# Side-chain swaps in an antibody Fv modelled against shikimate kinase

The target was shikimate kinase from Alkalibacillus, an enzyme of the pathway leading to aromatic amino acids. The site spanned a charged patch (D84, R87, R91, D93, D139, D140) and a strand region (W99, D101, F144, S145, N147), with helical Y163 nearby.

Target sequence: MTTIALIGFMGSGKTTIGQRLARSMEIPFVDTDDEIVNRVGMSVPEIFDHFGEQYFRSVESEILKSLSKKKCVVATGGGIIKLDTNRQMLRSDDFLTVWLDLTFDTVMKRIANDESRPLWNQDVEKRMSLFNSRQALYDDSSHFSVNVDGQPVEELIEEIKRYIYSYTMFGTKRQSDENR

Starting Fv: VH: QVQLTESGPGLVAPSQSLSITCTVSGFSLRMISIHWVRQPPGKGLEWLVVIRSNGSAYYNSALKSRLSISKDNSKSQVFLKMNSLQTDDTAMYYCARIGGRFYWGQGTTLTVSS VL: DIELTQSPATLSVTPGDSVSLSCRASQSIDEVLHWYQQKSHESPRLLIKYAKELESGIPSRFSGSGSGTDFTLSINSVETEDFGMYFCQQREGLAVTFGGGTKLEIK

This is the structural model for those sequences.
């Protein structure tokens, strides 16, 4: 029994794609940030402010562990891959992990569309370095990736489902003799 | 079962160009990154390039001026091209999946000789 | 670029000995370090991934340890089939780097 985990940088569409994938597969959808908020009783920014990132990551790890070997689709926070223990879980056979991949340029376009952008020239190199370093961690933590830019979501969902069925067992094993 | 299979010309003259192909079966090429790695006879492994599922590429900086990578998702093929071949480009060339799951091809030998 | 330095370059042992192979990174790579075995005329075979995770099908006499900059591959009671080359490999970022290798040979 395998949990389907969606990972990716901010703006990759993990929640939207996750909800539609779960509906199409007729299984539950879970968002780890929502589970953290429900468990701690405050927003993600408030958790960071009151308890710090290390605490947030510890709760995030506990939530992720509780979701292993469930039959559901899980949307994760963009930073879930920062802890080695989370990366180990995402690589394991308890999860089938899909990286929703997009380019840095597309991330920048999506951030601009969502809110007013401050002067970015001062931190562009640091943001690019962060993006690039996380790309390796997403790749290392995932079984496969999909490019989410410029593709109809419906076609993306059907392709993801095809590969999930190739690598997971959601039901009883079948006898090989049934192929005669 | 995921399989990676390299194919190439085997023998090429110096100063010419190389094209070698990695054919991916058992998994969709559009869903994974593919690396190229070479190994000169009796020497270690040298990473050349990765092509990502989205088609973007990142090259070994020492070789970037001579390398290009592309793919055809519909044929499930990755293409490595190398220009200005020299005898020290003689090596076994591997394609590989590195990360998440790990797969290596059997390699294809390139000999650069006059 | 991150450099990986493997030592020793050659290790001569008798079957049954226990050995350790070292890989040192020029800067921290966390746990993103993999170990391969390569026998003559074969492609690399993954042994250990992410510093410590034994790959499926690899004998339990192989183990990995370390994080950051210093990593070790251990072989408890070397078998005759274990002789060959051993490479470490890192991927902290977009580029991949291999170590120069350690040759494990029969004494």
């Amino acid at each position: 029994m395998t949990t389907i985990a969606l990972i990716g940088f901010m703006g990759s569409g993990k929640t939207t794609i996750g909800q539609r994938l779960a509906r199409s597969m007729e299984i539950p959808f879970v968002d780890t940030d929502d589970e953290i908020v429900n468990r701690v009783g405050m927003s993600v920014p408030e958790i960071f402010d009151h308890f710090g990132e290390q605490y947030f990551r510890s709760v995030e790890s506990e939530i992720l562990k509780s979701l292993s070997k469930k039959k559901c689709v899980v949307a994760t926070g963009g930073g879930i891959i920062k802890l080695d223990t989370n990366r180990q879980m995402l690589r394991s056979d308890d999860f089938l992990t899909v990286w929703l991949d997009l380019t840095f340029d597309t991330v920048m376009k999506r951030i601009a569309n969502d809110e007013s952008r401050p002067l970015w020239n001062q931190d562009v190199e640091k943001r690019m370095s962060l993006f690039n370093s996380r790309q390796a961690l997403y790749d290392d933590s995932s079984h496969f990736s999909v490019n989410v830019d410029g593709q109809p979501v419906e076609e993306l969902i059907e392709e993801i489902k095809r590969y999930i069925y190739s690598y997971t067992m959601f039901g009883t094993k079948r006898q090989s003799d049934e192929n005669r | 079962q995921v399989q990676l299979t390299e194919s190439g010309p085997g023998l090429v003259a110096p100063s010419q160009s190389l094209s070698i192909t990695c054919t991916v079966s058992g998994f969709s090429l559009r869903m994974i990154s593919i690396h190229w790695v070479r190994q000169p006879p009796g020497k270690g492994l040298e990473w050349l390039v990765v092509i990502r599922s989205n088609g973007s590429a990142y090259y070994n900086s020492a070789l970037k001026s001579r390398l290009s990578i592309s793919k055809d998702n519909s044929k499930s093929q990755v293409f490595l091209k190398m220009n200005s071949l020299q005898t020290d480009d003689t090596a076994m060339y591997y394609c590989a999946r590195i990360g998440g799951r790990f797969y290596w091809g059997q390699g294809t030998t390139l000999t650069v000789s006059s | 670029d991150i450099e990986l330095t493997q030592s020793p370059a050659t290790l001569s042992v008798t079957p049954g000995d226990s050995v350790s192979l070292s890989c040192r990174a020029s800067q921290s790579i966390d746990e993103v370090l993999h170990w391969y075995q390569q026998k003559s005329h074969e492609s690399p075979r993954l042994l250990i991934k992410y510093a410590k995770e034994l790959e499926s099908g690899i004998p339990s006499r192989f183990s990995g340890s370390g994080s950051g900059t210093d990593f070790t591959l251990s072989i408890n009671s070397v078998e005759t089939e274990d002789f060959g080359m051993y490479f470490c490999q890192q991927r902290e970022g977009l580029a991949v780097t291999f170590g120069g290798g350690t040759k494990l040979e029969i004494k």

All structures and effects reported here came from computational prediction, and none was measured. Binder residues carry H: (heavy chain) or L: (light chain), and target residues have no prefix. Numbering runs sequentially along each chain and follows no antibody scheme. Each trial was built on the running best and compared with it.

## CDR-H2 and CDR-L2 contacts

Trial 1 tested H:N54D, and the predicted outcome was a large loss of affinity. The asparagine had hydrogen-bonded to D101 and rested against N147, whereas the variant gave no reliable bound model. Aspartate probably failed because it replaced a hydrogen-bond donor with a negative charge beside another carboxylate.

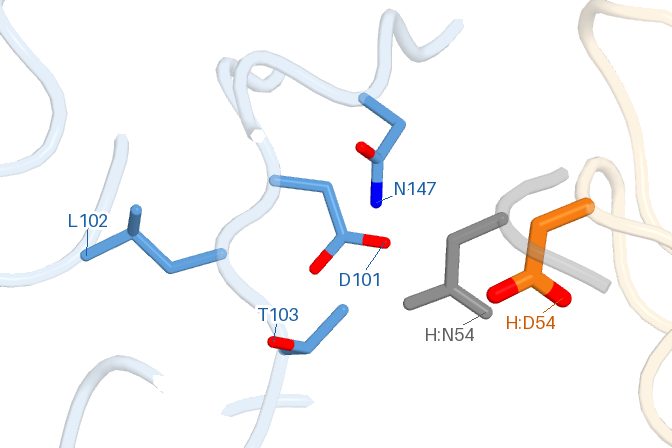
H:N54D near D101 and N147, with the old side chain in gray, the new one in orange and target residues in blue. These views use one predicted model apiece and draw its polar contacts as dashes; a bond that most other predictions lack is treated as absent in the text.

For the L:Y50N variant in trial 2, the predicted strength of binding shrank sharply. The tyrosine had lain against R91 and D140 and hydrogen-bonded to the D140 backbone. The variant could not be placed with confidence, suggesting that a short amide lacked the ring's reach and surface.

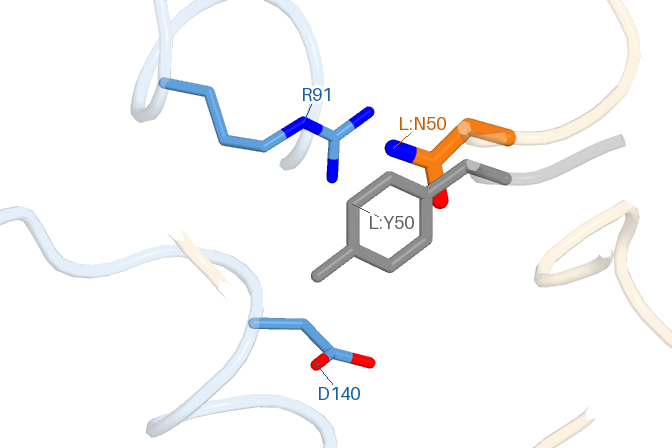
L:Y50N with R91 and D140.

## CDR-L1 near D84 and D140

Trial 3 assessed L:E31T, and the computed verdict was a gain. The glutamate had pressed a negative charge against D84. Threonine kept the packing and added a hydrogen bond, apparently turning repulsion into attraction. L:D30 also gained a salt bridge with R87, and L:Y50 a hydrogen bond to D140, although H:F27 lost contact with Y167. This design became the running best.

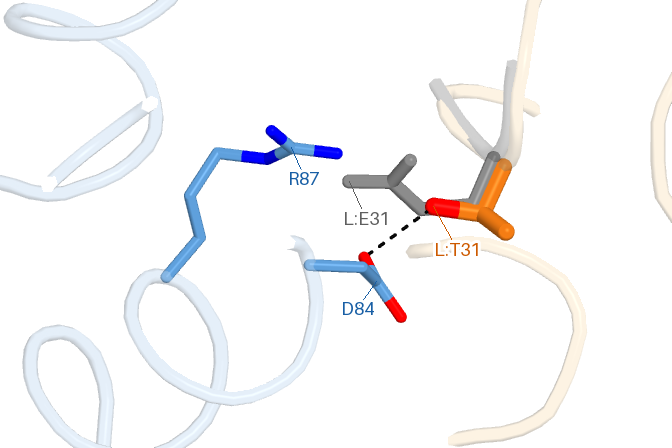
L:E31T with D84 and R87.

The L:V32Y variant of trial 4 was predicted to bind much worse. Valine had only grazed D140, and tyrosine yielded no dependable complex. There may have been too little room for an aromatic ring, so valine stayed.

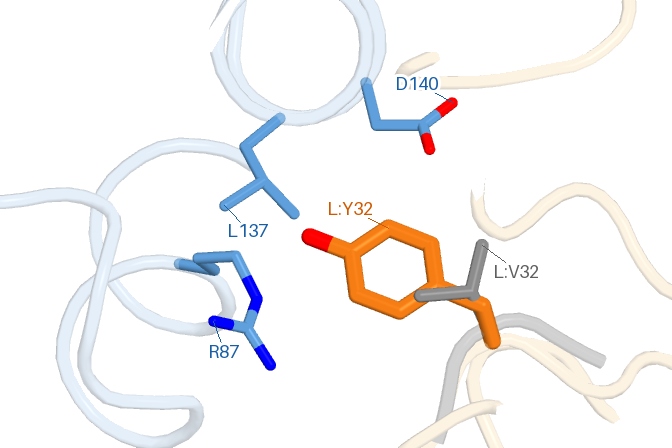
L:V32Y with R87, L137 and D140.

## CDR-H1, CDR-H2 and light-chain loops

In trial 5, H:R52D+L:L94V left predicted binding essentially unaltered. H:R52 had lain on W99 and formed a salt bridge with D101, whereas aspartate lost both contacts and sat near the like-charged D139. In CDR-L3, valine brushed N132 and A136, where leucine had made no lasting contact, and L:R91 gained packing on A136. The contacts did not readily explain why so unfavorable a charge reversal was tolerated. The pair was not kept.

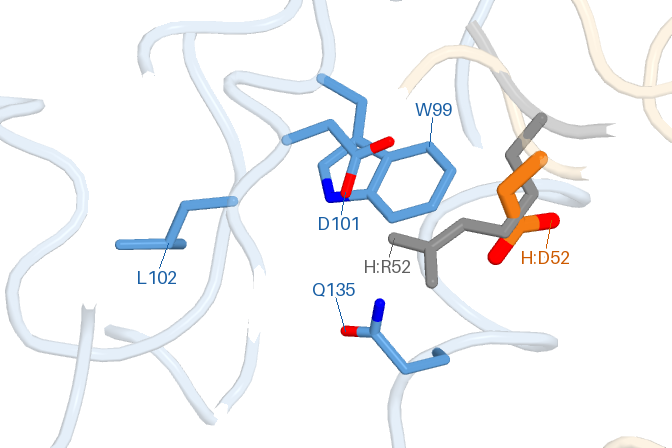
H:R52D with W99, D101 and Q135.

Trial 6 combined H:I32F+L:E53Q, with a large predicted loss of affinity. H:I32 had lightly touched H143 and S145, while L:E53 had packed against Q88 and paired with R91. No credible bound structure emerged. Added bulk, the neutralized charge or both could have been responsible.

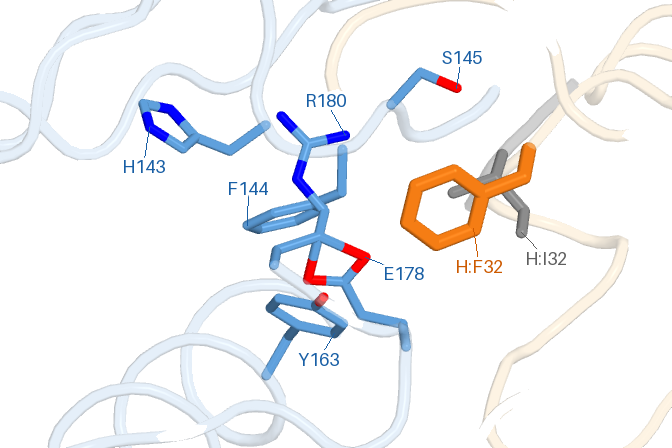
H:I32F with H143, F144, S145 and Y163.

For H:R52W+H:S53H in trial 7, the modelled strength of binding fell. Tryptophan contacted W99 and D139 but gave up the D101 salt bridge. Histidine retained the serine's hydrogen bonds to D101 and S145 and added packing, while H:M31 lost contact with E159. Since trial 5 had tolerated losing the same salt bridge, the strain of fitting two adjacent rings was a plausible cause. Neither swap was retained.

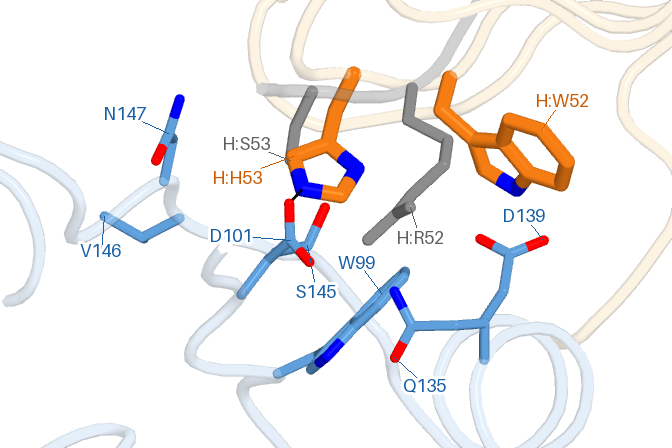
H:R52W+H:S53H with W99, D101, D139 and S145.

Trial 8 assessed H:M31G+L:L94Y, and the computed verdict was a gain. Glycine surrendered the methionine's packing on F144, V146, E159 and Y163, but kept the main-chain hydrogen bond with S145 and made another from its backbone to Y163. Tyrosine reached A136 and D139, hydrogen-bonding to the latter. H:R97 also traded its D139 salt bridge for a hydrogen bond to the H143 backbone. The new aromatic contact and a closer backbone fit may each have helped, and both swaps entered the running best.

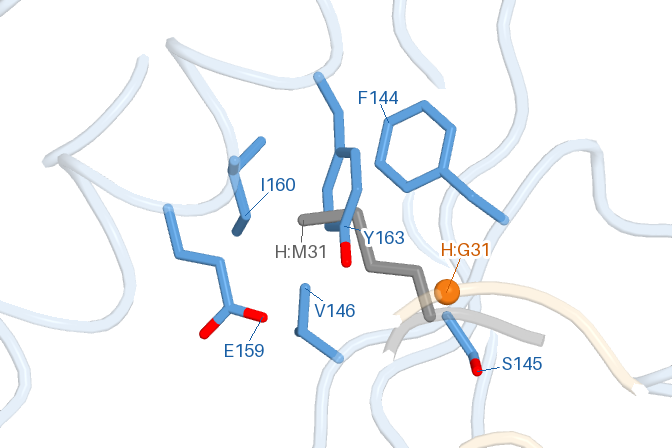
H:M31G with F144, S145, V146, E159 and Y163.

## Contacts with R87, R91 and F144

The L:D30Q+L:E53G variant of trial 9 was expected to bind far worse. Glutamine reduced the R87 salt bridge to a hydrogen bond, and glycine abandoned both Q88 and R91. Removing two acidic partners of target arginines probably accounted for the loss, though their shares could not be separated. Both acids stayed.

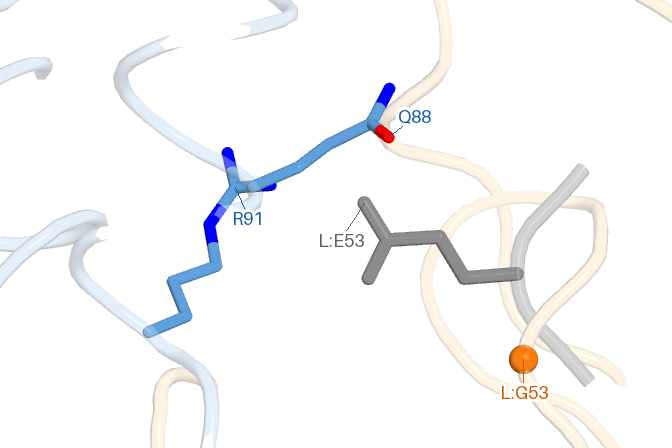
L:E53G with Q88 and R91.

In trial 10, H:F27V did not appreciably alter predicted binding. Valine packed against F144 as phenylalanine had, suggesting that a smaller hydrophobic group sufficed. The hydrogen bond from L:Y94 to D139 also disappeared without evident cost. The swap was not adopted.

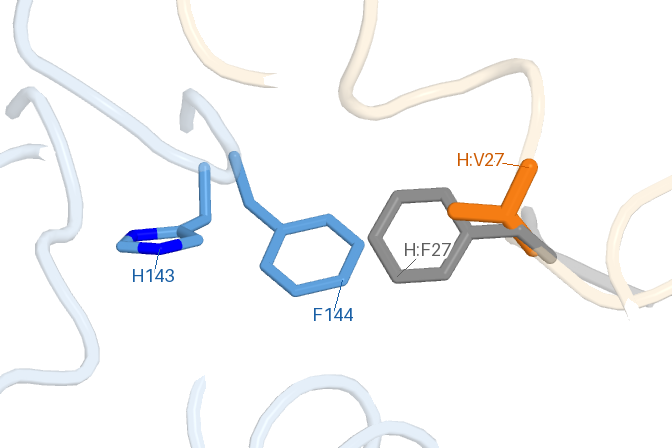
H:F27V with H143 and F144.

## The D139–S145 stretch

Trial 11 tested L:R91T, and the predicted outcome was a loss of affinity. This CDR-L3 arginine had formed a salt bridge with D140, which the short, neutral threonine scarcely reached. H:R97 switched from the H143 backbone back to D139, and L:Y94 gained contact with Q135, but these changes apparently did not compensate. Arginine was retained.

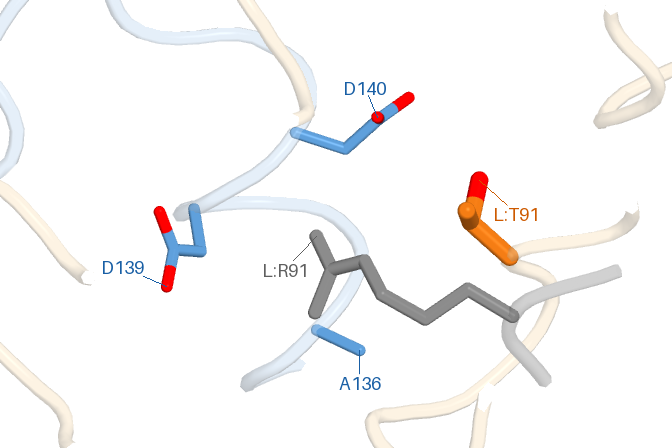
L:R91T with A136, D139 and D140.

For H:I32F+H:S53T in trial 12, the predicted strength of binding dropped steeply. Phenylalanine packed on H143 and F144, where isoleucine had only skimmed H143, but threonine lost the serine's hydrogen bond to S145. H:R97 and H:R101 both lost hydrogen bonds to H143. The ring may have crowded this region, consistent with trial 6, although H:I32F was never tested alone.

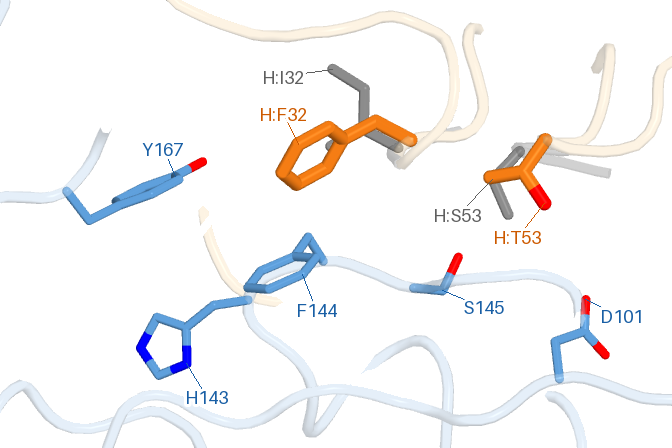
H:I32F+H:S53T with D101, H143, F144 and S145.

Trial 13 assessed H:G99R+L:T31S, and the computed verdict was a large loss. In CDR-H3, glycine had made only marginal contact with D140, and arginine added a salt bridge with D139. Serine, however, lost the threonine's packing and hydrogen bond at D84. Hydrogen bonds from H:R101, L:Y50 and L:Y94 also vanished. The new ion pair seemed to be outweighed by the disruption, which either swap could have caused.

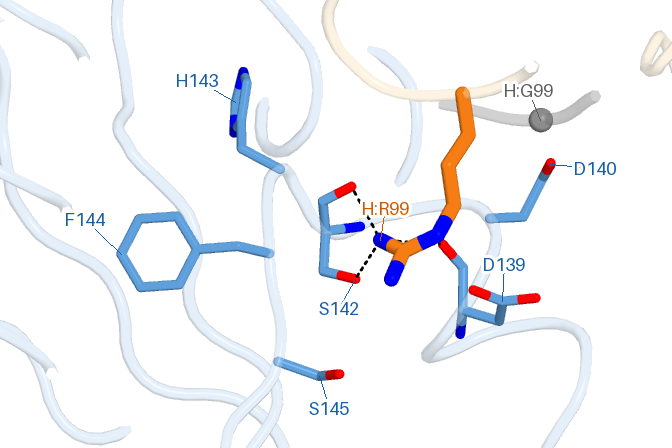
H:G99R with D139, D140 and H143.

The H:I98R variant of trial 14 was predicted to bind much worse. Isoleucine had made no persistent target contact, and arginine only grazed D140. The Fv shifted on the target, H:R101 lost its bonds to D93 and H143, and L:E53 came close to the like-charged D84. The isoleucine may therefore have supported the shape of CDR-H3, and it was left in place.

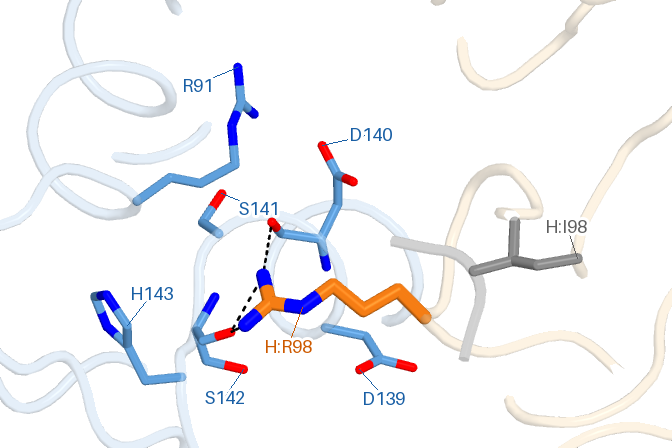
H:I98R with D139, D140 and H143.

In trial 15, H:G100V+L:V32S boosted predicted binding. Where glycine had lightly touched R91, D140 and S142, valine packed against all three as well as S141 and H143. Serine kept the slight D140 contact at L:32. H:R30 gained packing on E159 and L:R91 on D140, although L:D30 approached the like-charged D84 and L:Y94 lost its hydrogen bond. A compact side chain filling a gap was the likeliest explanation, but neither swap was isolated. Both were kept.

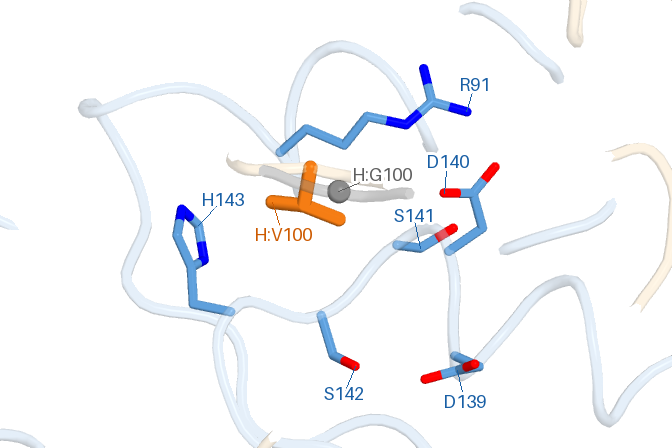
H:G100V with R91, D140, S141, S142 and H143.

## The resulting interface

The best design overall carried H:M31G+H:G100V+L:E31T+L:V32S+L:L94Y. Its interface was modelled with confidence, and it was predicted to bind far better than the starting Fv.

Final Fv: VH: QVQLTESGPGLVAPSQSLSITCTVSGFSLRGISIHWVRQPPGKGLEWLVVIRSNGSAYYNSALKSRLSISKDNSKSQVFLKMNSLQTDDTAMYYCARIGVRFYWGQGTTLTVSS VL: DIELTQSPATLSVTPGDSVSLSCRASQSIDTSLHWYQQKSHESPRLLIKYAKELESGIPSRFSGSGSGTDFTLSINSVETEDFGMYFCQQREGYAVTFGGGTKLEIK

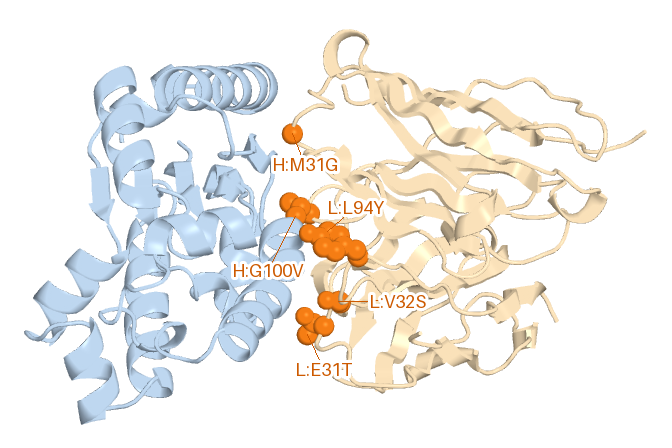
The final complex, with the target in pale blue, the binder in pale orange and side chains that differ from the start as orange spheres.

## What the predictions favored

The predictions favored matched charge and close packing around R91 and D140. Single swaps supported an aromatic residue at L:50, a long basic one at L:91, neutral threonine at L:31 facing D84, and a hydrogen-bond donor at H:54 facing D101. Paired swaps, less decisively, supported acids at L:30 and L:53 opposite R87 and R91, valine at H:100 with serine at L:32, and glycine at H:31 with tyrosine at L:94. H:S53 bonded to S145, while H:R97 and H:R101 held H143, the latter also pairing with D93. Either phenylalanine or valine served at H:27.

The models disfavored acids facing D84 or D101 from L:31 or H:54, tyrosine at L:32 and arginine at H:98. Pairs that introduced bulk at H:32, H:52, H:53 or H:99 also fared poorly, even when the new side chains made additional contacts.